# Reshaping a minibinder against a mycobacterial CdiI-domain protein

The starting design is a helical minibinder of 92 residues, and the modelling cannot place it reliably on its target, a CdiI immunity protein domain-containing protein from Mycobacteriaceae.

Target sequence, possibly a single domain: MNDGSISPELYTFFAAYFHQDWDLEAEDWEGVVDNYVDADPVSAPLRELASEIDNLRAARSEEDLRTFLLKTVGVSYLPDPLTFKQWLDQIAAHLRDRASEIEHSNEA

Starting binder: KKKKYSEWTFEEFKEDLDFLLKNPDEELYKPFFRVTYYWKKKLKKEGKEGEDVRELFDLIDEYAEEMSKGEKNSEKFYSFFEKFYKLIKKLK

Co-folded model of the target and the binder:
Amino acid sequence: MNDGSISPELYTFFAAYFHQDWDLEAEDWEGVVDNYVDADPVSAPLRELASEIDNLRAARSEEDLRTFLLKTVGVSYLPDPLTFKQWLDQIAAHLRDRASEIEHSNEA
Amino acid sequence: KKKKYSEWTFEEFKEDLDFLLKNPDEELYKPFFRVTYYWKKKLKKEGKEGEDVRELFDLIDEYAEEMSKGEKNSEKFYSFFEKFYKLIKKLK
């Protein structure tokens, strides 16, 4: 059942946006995340994605996480000087910040 | 001389996808996935609708689901290429 797979949404987030040419699309990883958010700015899916990222971070050691992202998913971004765990924590936080912005802009 | 995908026309996406489909190779799964997903974003942004477009979006989502499993399967890749090829021929 769960044989090392992730949700299609989480796969898409990493594989389609952090590809080998990511720096044509953004200046840094925050910009890449912003491109993802801006493509369909809905708060609930962003919060779900952030939770999935937290689960991925919690489920693996730093070395296993690095191998999974670089080799299995095919991420082409290196977060140095951050560890991969630290980077995932920051991505989840950024996604939640963007979700909050969307929620507040929808307040009438 | 690469361009941002945000700067690509629909015709450029179709041409690139057509090239990938005519030159099938398992090592092209990442470029193939990337092109189809940005194409989906472009079509949604332009408000394209219809059964052919919906079928294309469903096929892209099915492809993402298979890729998320972390397993490569040559037969499945080439099956998706065949389905995409049929759909491209219907789209304008």

Every structure here is computed, and every verdict on binding is a prediction from a modelled interface, not a measurement. Each mutant is built from and compared with the working design, the best one so far. All changes are to the binder.

## 1. Ala64Met + Ser68Asn

Two small residues in helix 3, neither with assignable contacts, become larger. The mutant ranks worse. It still has no dependable pose, so the structure offers no explanation.

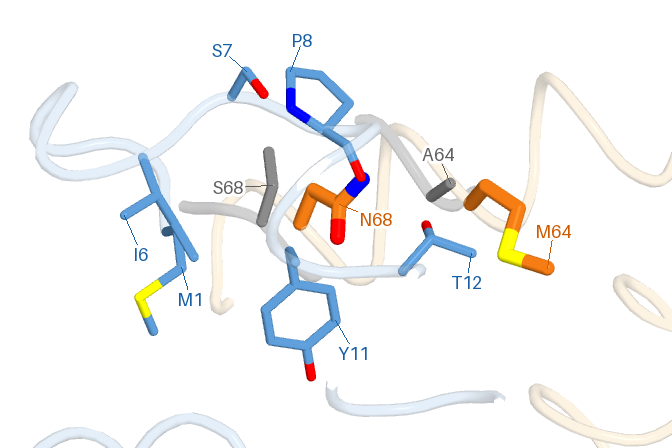
Ala64Met + Ser68Asn, with old side chains in gray, new ones in orange and target residues, including Ile6, Pro8 and Tyr11, in blue. Here and below, any dashes link polar atoms that lie close in one sampled model; the text follows the consensus of the predictions, so the two can differ.

## 2. Lys2Arg

In the N-terminal loop, a lysine with unknown partners becomes arginine. Predicted affinity is about the same. The positive charge is preserved, and the binder's placement remains uncertain.

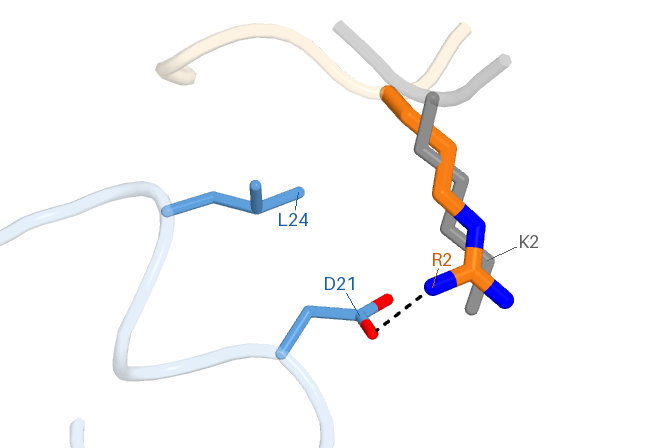
Lys2Arg with target Asp21 and Leu24.

## 3. Ala64Leu

Ala64, with no established contacts, now changes alone. The result is inferior by the score. Extra bulk may be unwelcome here, as the methionine mutant also hints, but there is no trustworthy pose to check.

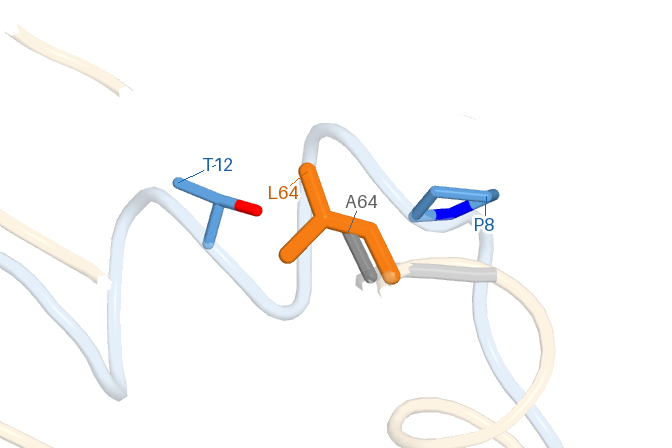
Ala64Leu beside target Pro8 and Thr12.

## 4. Tyr38Trp

A tyrosine in helix 2, its contacts likewise undefined, becomes tryptophan. The modelled interface improves, and this becomes the working design. The binder now has a credible pose, with Trp38 resting against target Tyr17 and hydrogen-bonding to the backbone of target Ala16. The indole probably suits this spot because it combines a broad packing surface with an NH donor.

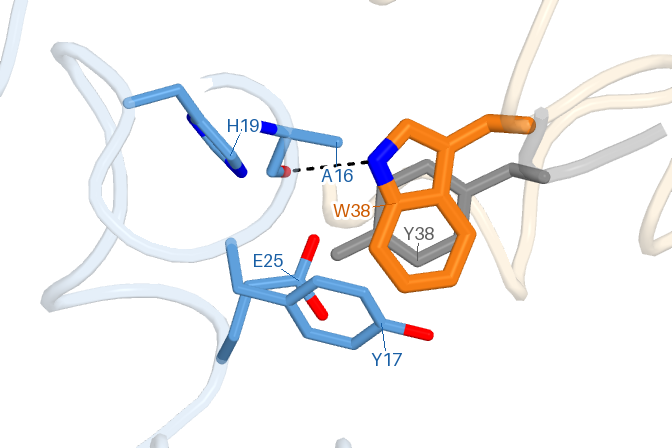
Tyr38Trp with target Ala16, Tyr17, His19 and Glu25.

## 5. Tyr5Thr

Tyr5, in the N-terminal loop, lies against target His19, and its backbone hydrogen-bonds to target Glu25. With threonine, predicted affinity decreases sharply. The pose becomes unreliable again, suggesting that a short side chain cannot replace the ring as an anchor.

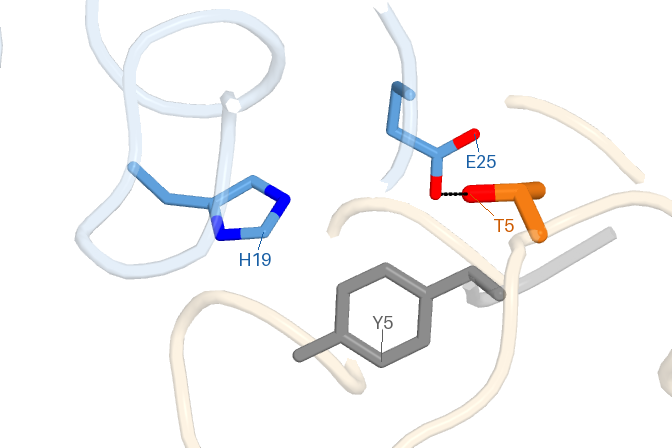
Tyr5Thr near target His19 and Glu25.

## 6. Lys3Thr + Phe33Ile

Loop residue Lys3 only grazes target Leu24, while Phe33 in helix 2 covers target Tyr11, Thr12 and Ala15. This mutant is expected to be a weaker binder. Thr3 hydrogen-bonds to target Asp21, but Ile33 no longer reaches Ala15. Other contacts rearrange, with losses that include binder Tyr37's hydrogen bond to target Tyr17. Either change could be responsible.

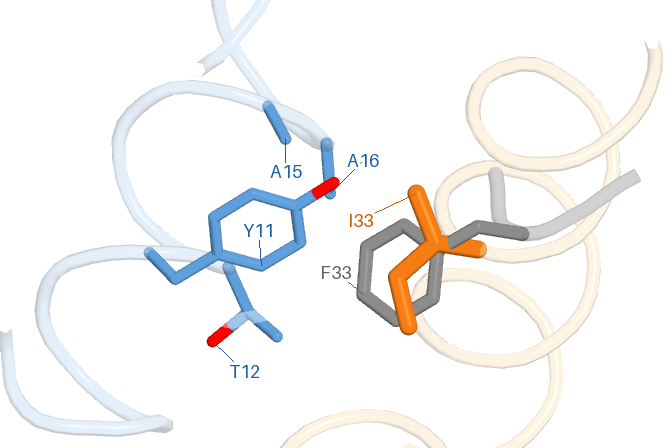
Phe33Ile against target Tyr11, Thr12, Ala15 and Ala16.

## 7. Lys4Arg

Lys4, also in the loop, leans on target Glu25. Arginine leaves the ranking essentially unchanged and is not kept. It hydrogen-bonds to the backbone of target Leu24, and either long, positive side chain seems acceptable beside the glutamate.

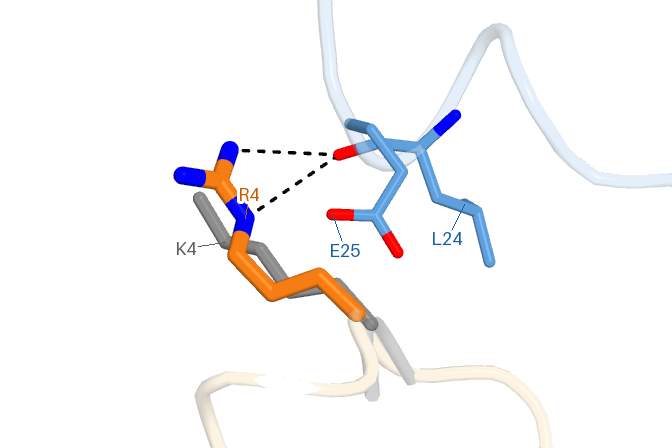
Lys4Arg with target Leu24 and Glu25.

## 8. Ser68Leu

At the end of helix 3, Ser68 nestles among target Ile6, Pro8 and Tyr11, bonding to the Ile6 backbone through both its own backbone and its hydroxyl. The leucine mutant ranks far worse. No reliable pose survives, probably because leucine lacks the hydroxyl and crowds a close approach between the chains.

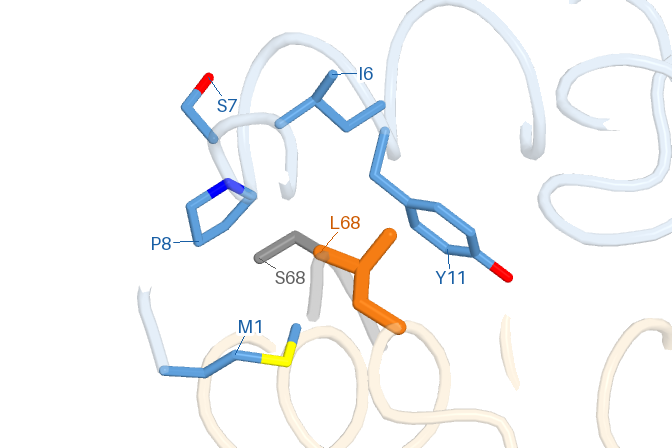
Ser68Leu among target Ile6, Ser7, Pro8 and Tyr11.

## 9. Lys2Asn + Phe33Ile

Lys2 forms a salt bridge with target Asp21, and Phe33 sits on target Tyr11, Thr12 and Ala15. Replacing both makes the modelled interface deteriorate severely. The binder can no longer be placed with confidence, which could reflect the missing charge, the missing ring or both.

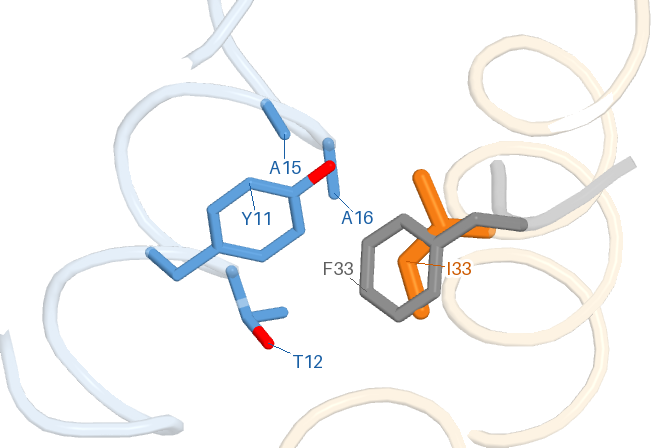
Phe33Ile with target Tyr11, Thr12, Ala15 and Ala16.

## 10. Lys4Leu

The lysine resting on target Glu25 becomes hydrophobic. Predicted affinity decreases. Leu4 touches target Leu24 and Glu25, but binder Tyr5 loses its backbone hydrogen bond to Glu25. Since arginine is tolerated, this acidic neighbourhood may prefer a positive partner.

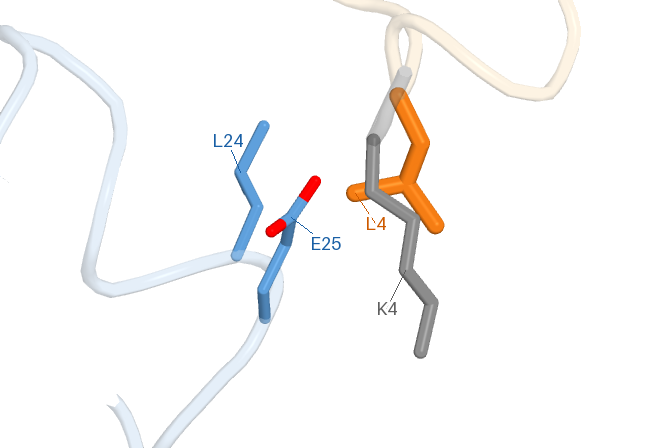
Lys4Leu beside target Leu24 and Glu25.

## 11. Lys30Gly + Arg34Tyr

Both positions lie in helix 2. Lys30 hydrogen-bonds to the backbone of target Lys71 and touches target Val73 and Gly74, while Arg34 meets target His19. The pair is superior by the score and joins Trp38 in the working design.

The pose shifts, with Tyr34 spreading over target Ala16, Tyr17, His19 and Glu25, and Gly30 just brushing target His19 and Gln20. Binder Tyr5 gains contacts with target Asp21 and Leu24, although binder Tyr37 and Trp38 lose their hydrogen bonds. Broader aromatic packing may help, as may the room left by glycine, but the two effects cannot be separated.

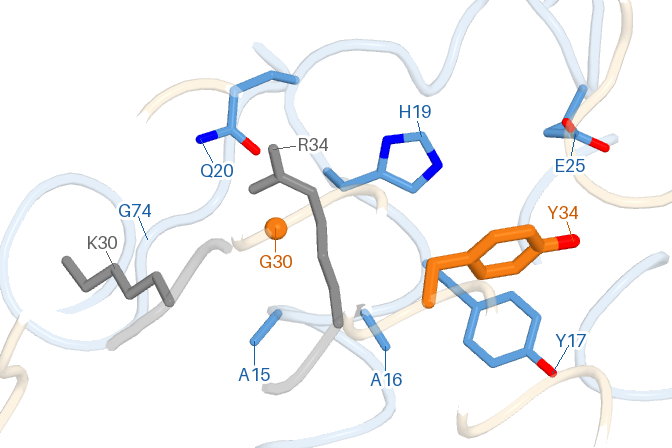
Lys30Gly + Arg34Tyr with target residues including Ala16, Tyr17, His19, Gln20 and Gly74.

## 12. Ser68Thr

Ser68 now hydrogen-bonds to the backbone of target Ile6 and contacts both that residue and target Tyr11. With threonine, the design ranks worse. Thr68 touches target Pro8 and Tyr11 but loses the bond, so its extra methyl probably keeps the hydroxyl from lining up.

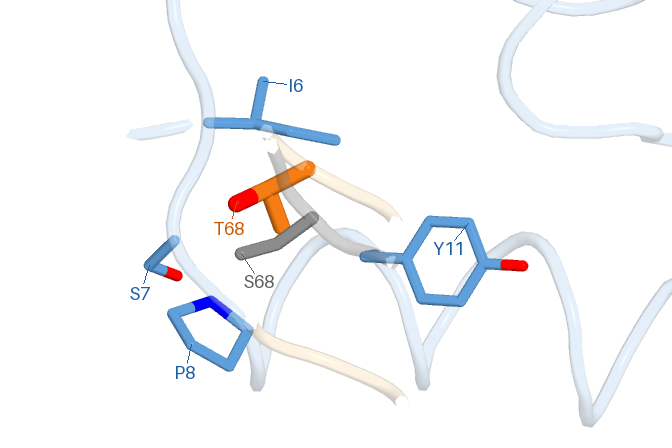
Ser68Thr among target Ile6, Ser7, Pro8 and Tyr11.

## 13. Lys1Gln

The binder's first residue has no lasting contact with the target. Predicted affinity holds steady with glutamine, and the working design stays as it is. Gln1 finds no stable partner either, as might be expected of a loose chain end.

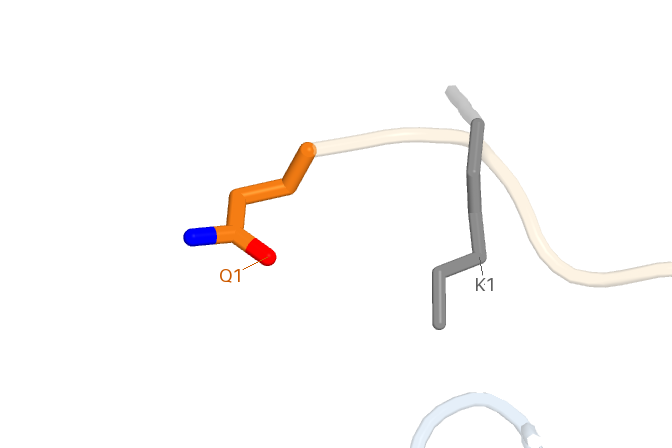
Lys1Gln, with the old binder overlaid on the new pose and no target residue close enough to draw.

## 14. Phe33Arg + Lys69Thr

Phe33 spans target Tyr11, Thr12, Ala15 and Ala16, while loop residue Lys69 skims target Ser5. A much weaker binder is expected from this pair. Thr69 stays at the margin, and Arg33 keeps Tyr11 and hydrogen-bonds to Thr12 but leaves both alanines. A charge plausibly fits this largely nonpolar patch poorly, though neither change is tested alone.

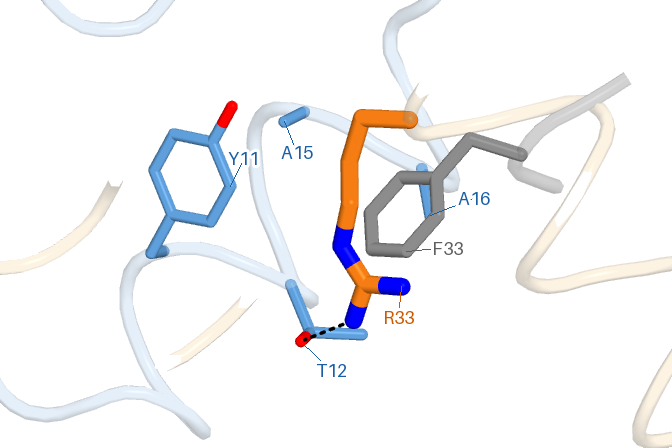
Phe33Arg facing target Tyr11, Thr12, Ala15 and Ala16.

## 15. Val53Ile

Val53, in helix 3, makes no persistent target contact. With isoleucine the modelled interface improves greatly, and the change is carried forward.

Ile53 does not engage the target either, but the pose shifts. Binder Tyr37 regains its packing on target Ala16 and its hydrogen bond to target Tyr17, and binder Trp38 again bonds to the Ala16 backbone. Binder Tyr5 lets go of target Asp21 and Leu24. The added carbon may adjust the binder's internal packing so that helix 2 seats better.

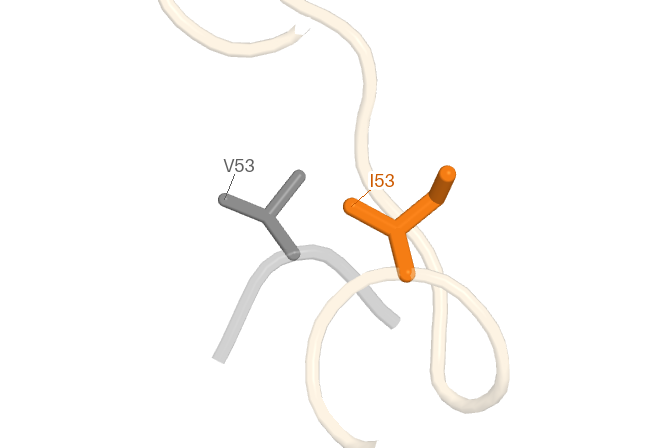
Val53Ile, with no target residue near enough to show.

## 16. Tyr5Arg + Lys41Leu

Tyr5 rests on target His19 with its backbone bonded to target Glu25, and Lys41 in helix 2 lightly touches target Tyr17 and Ala39. The mutant is inferior by the score. Arg5 keeps the backbone bond and adds a salt bridge to target Asp21 but leaves His19, while Leu41 only grazes Tyr17. Losing the ring would fit the threonine result, although Leu41 may share the blame.

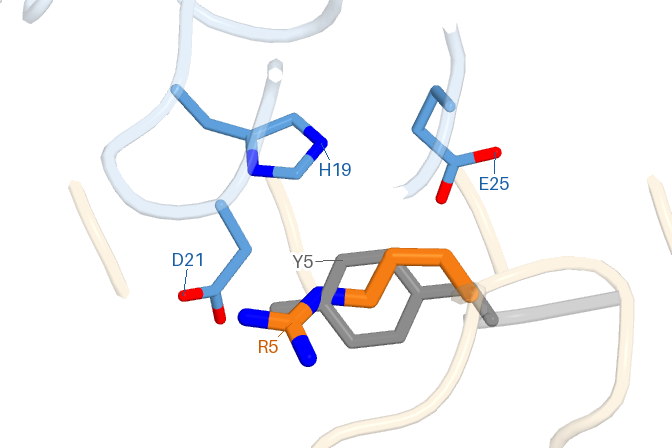
Tyr5Arg with target His19, Asp21 and Glu25.

## 17. Asp61Asn

Asp61, in helix 3, has no steady partner on the target. Neutralizing it makes predicted affinity decrease steeply. Asn61 also lacks a partner, while binder Gly70 loses its backbone bond to target Ser5 and binder Tyr34 gains a hydrogen bond to target Gln20. These small differences do not explain so large a drop.

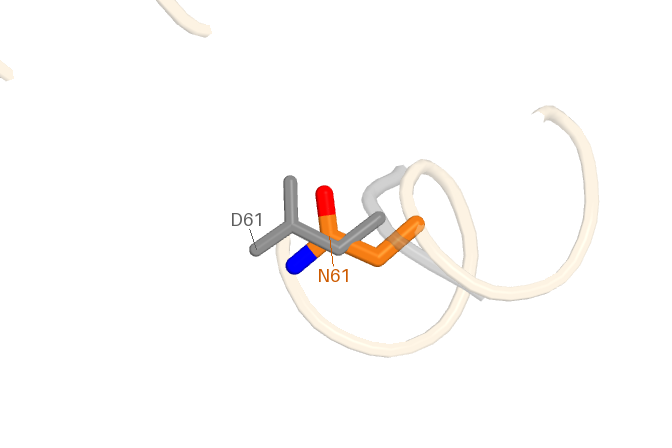
Asp61Asn, with no target residue within drawing distance.

## 18. Phe80Ile

Phe80, in helix 4, makes no sustained target contact. The mutant ranks about the same and is not adopted. Ile80 stays off the interface too. Binder Phe33 slips away from target Ala15 and Ala16, suggesting that those particular contacts are not decisive.

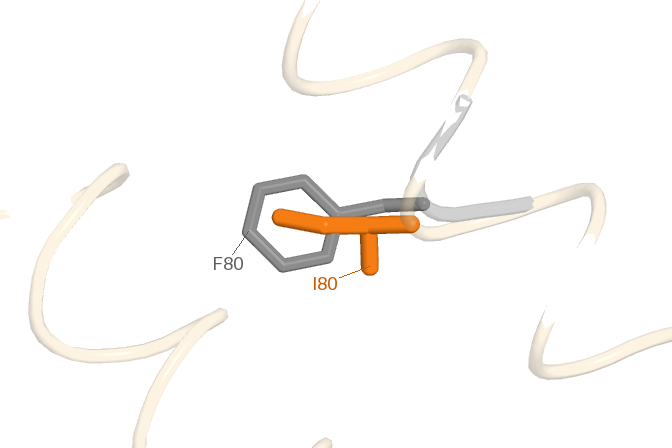
Phe80Ile, with no target residue close enough to appear.

## What this target wants from a binder

The best design carries Lys30Gly + Arg34Tyr + Tyr38Trp + Val53Ile. It ranks far better than the start and has a confidently predicted interface.

Final sequence: KKKKYSEWTFEEFKEDLDFLLKNPDEELYGPFFYVTYWWKKKLKKEGKEGEDIRELFDLIDEYAEEMSKGEKNSEKFYSFFEKFYKLIKKLK

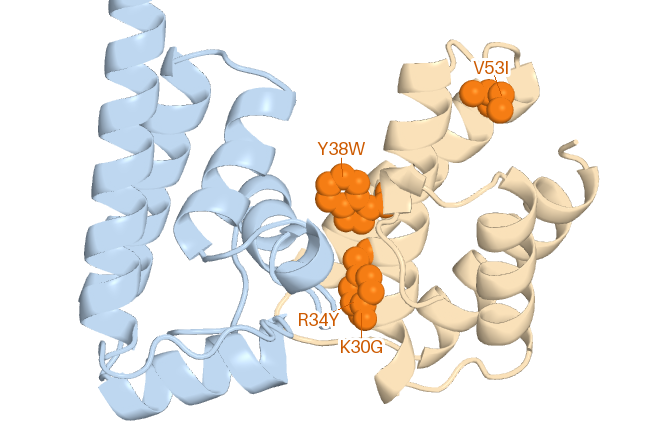
The whole final complex, with the target in pale blue, the binder in pale orange and side chains that differ from the start as orange spheres.

The predictions favor an aromatic face on helix 2, where binder Phe33, Tyr34, Tyr37 and Trp38 cover the target from Tyr11 to His19. Tyr37 and Trp38 add hydrogen bonds to that packing. Away from the interface, isoleucine is preferred to valine at binder position 53, perhaps because it helps seat this face.

Two further regions complete the modelled grip. In the binder's N-terminal loop, the predictions favor Tyr5 against target His19 and a positive residue at position 4 near target Glu25. At the end of helix 3, they favor the small Ser68, bonded to the backbone of target Ile6. Around it, binder Glu65, Met67 and Gly70 meet target Pro8, Tyr11 and Ser5, respectively.

The same predictions argue against enlarging binder Ser68, removing the ring at position 5, putting leucine at 4 or replacing Asp61 with asparagine. Added bulk at 64 fares poorly in the starting design. Every mutant lacking Phe33 also ranks worse, though each carries a second change.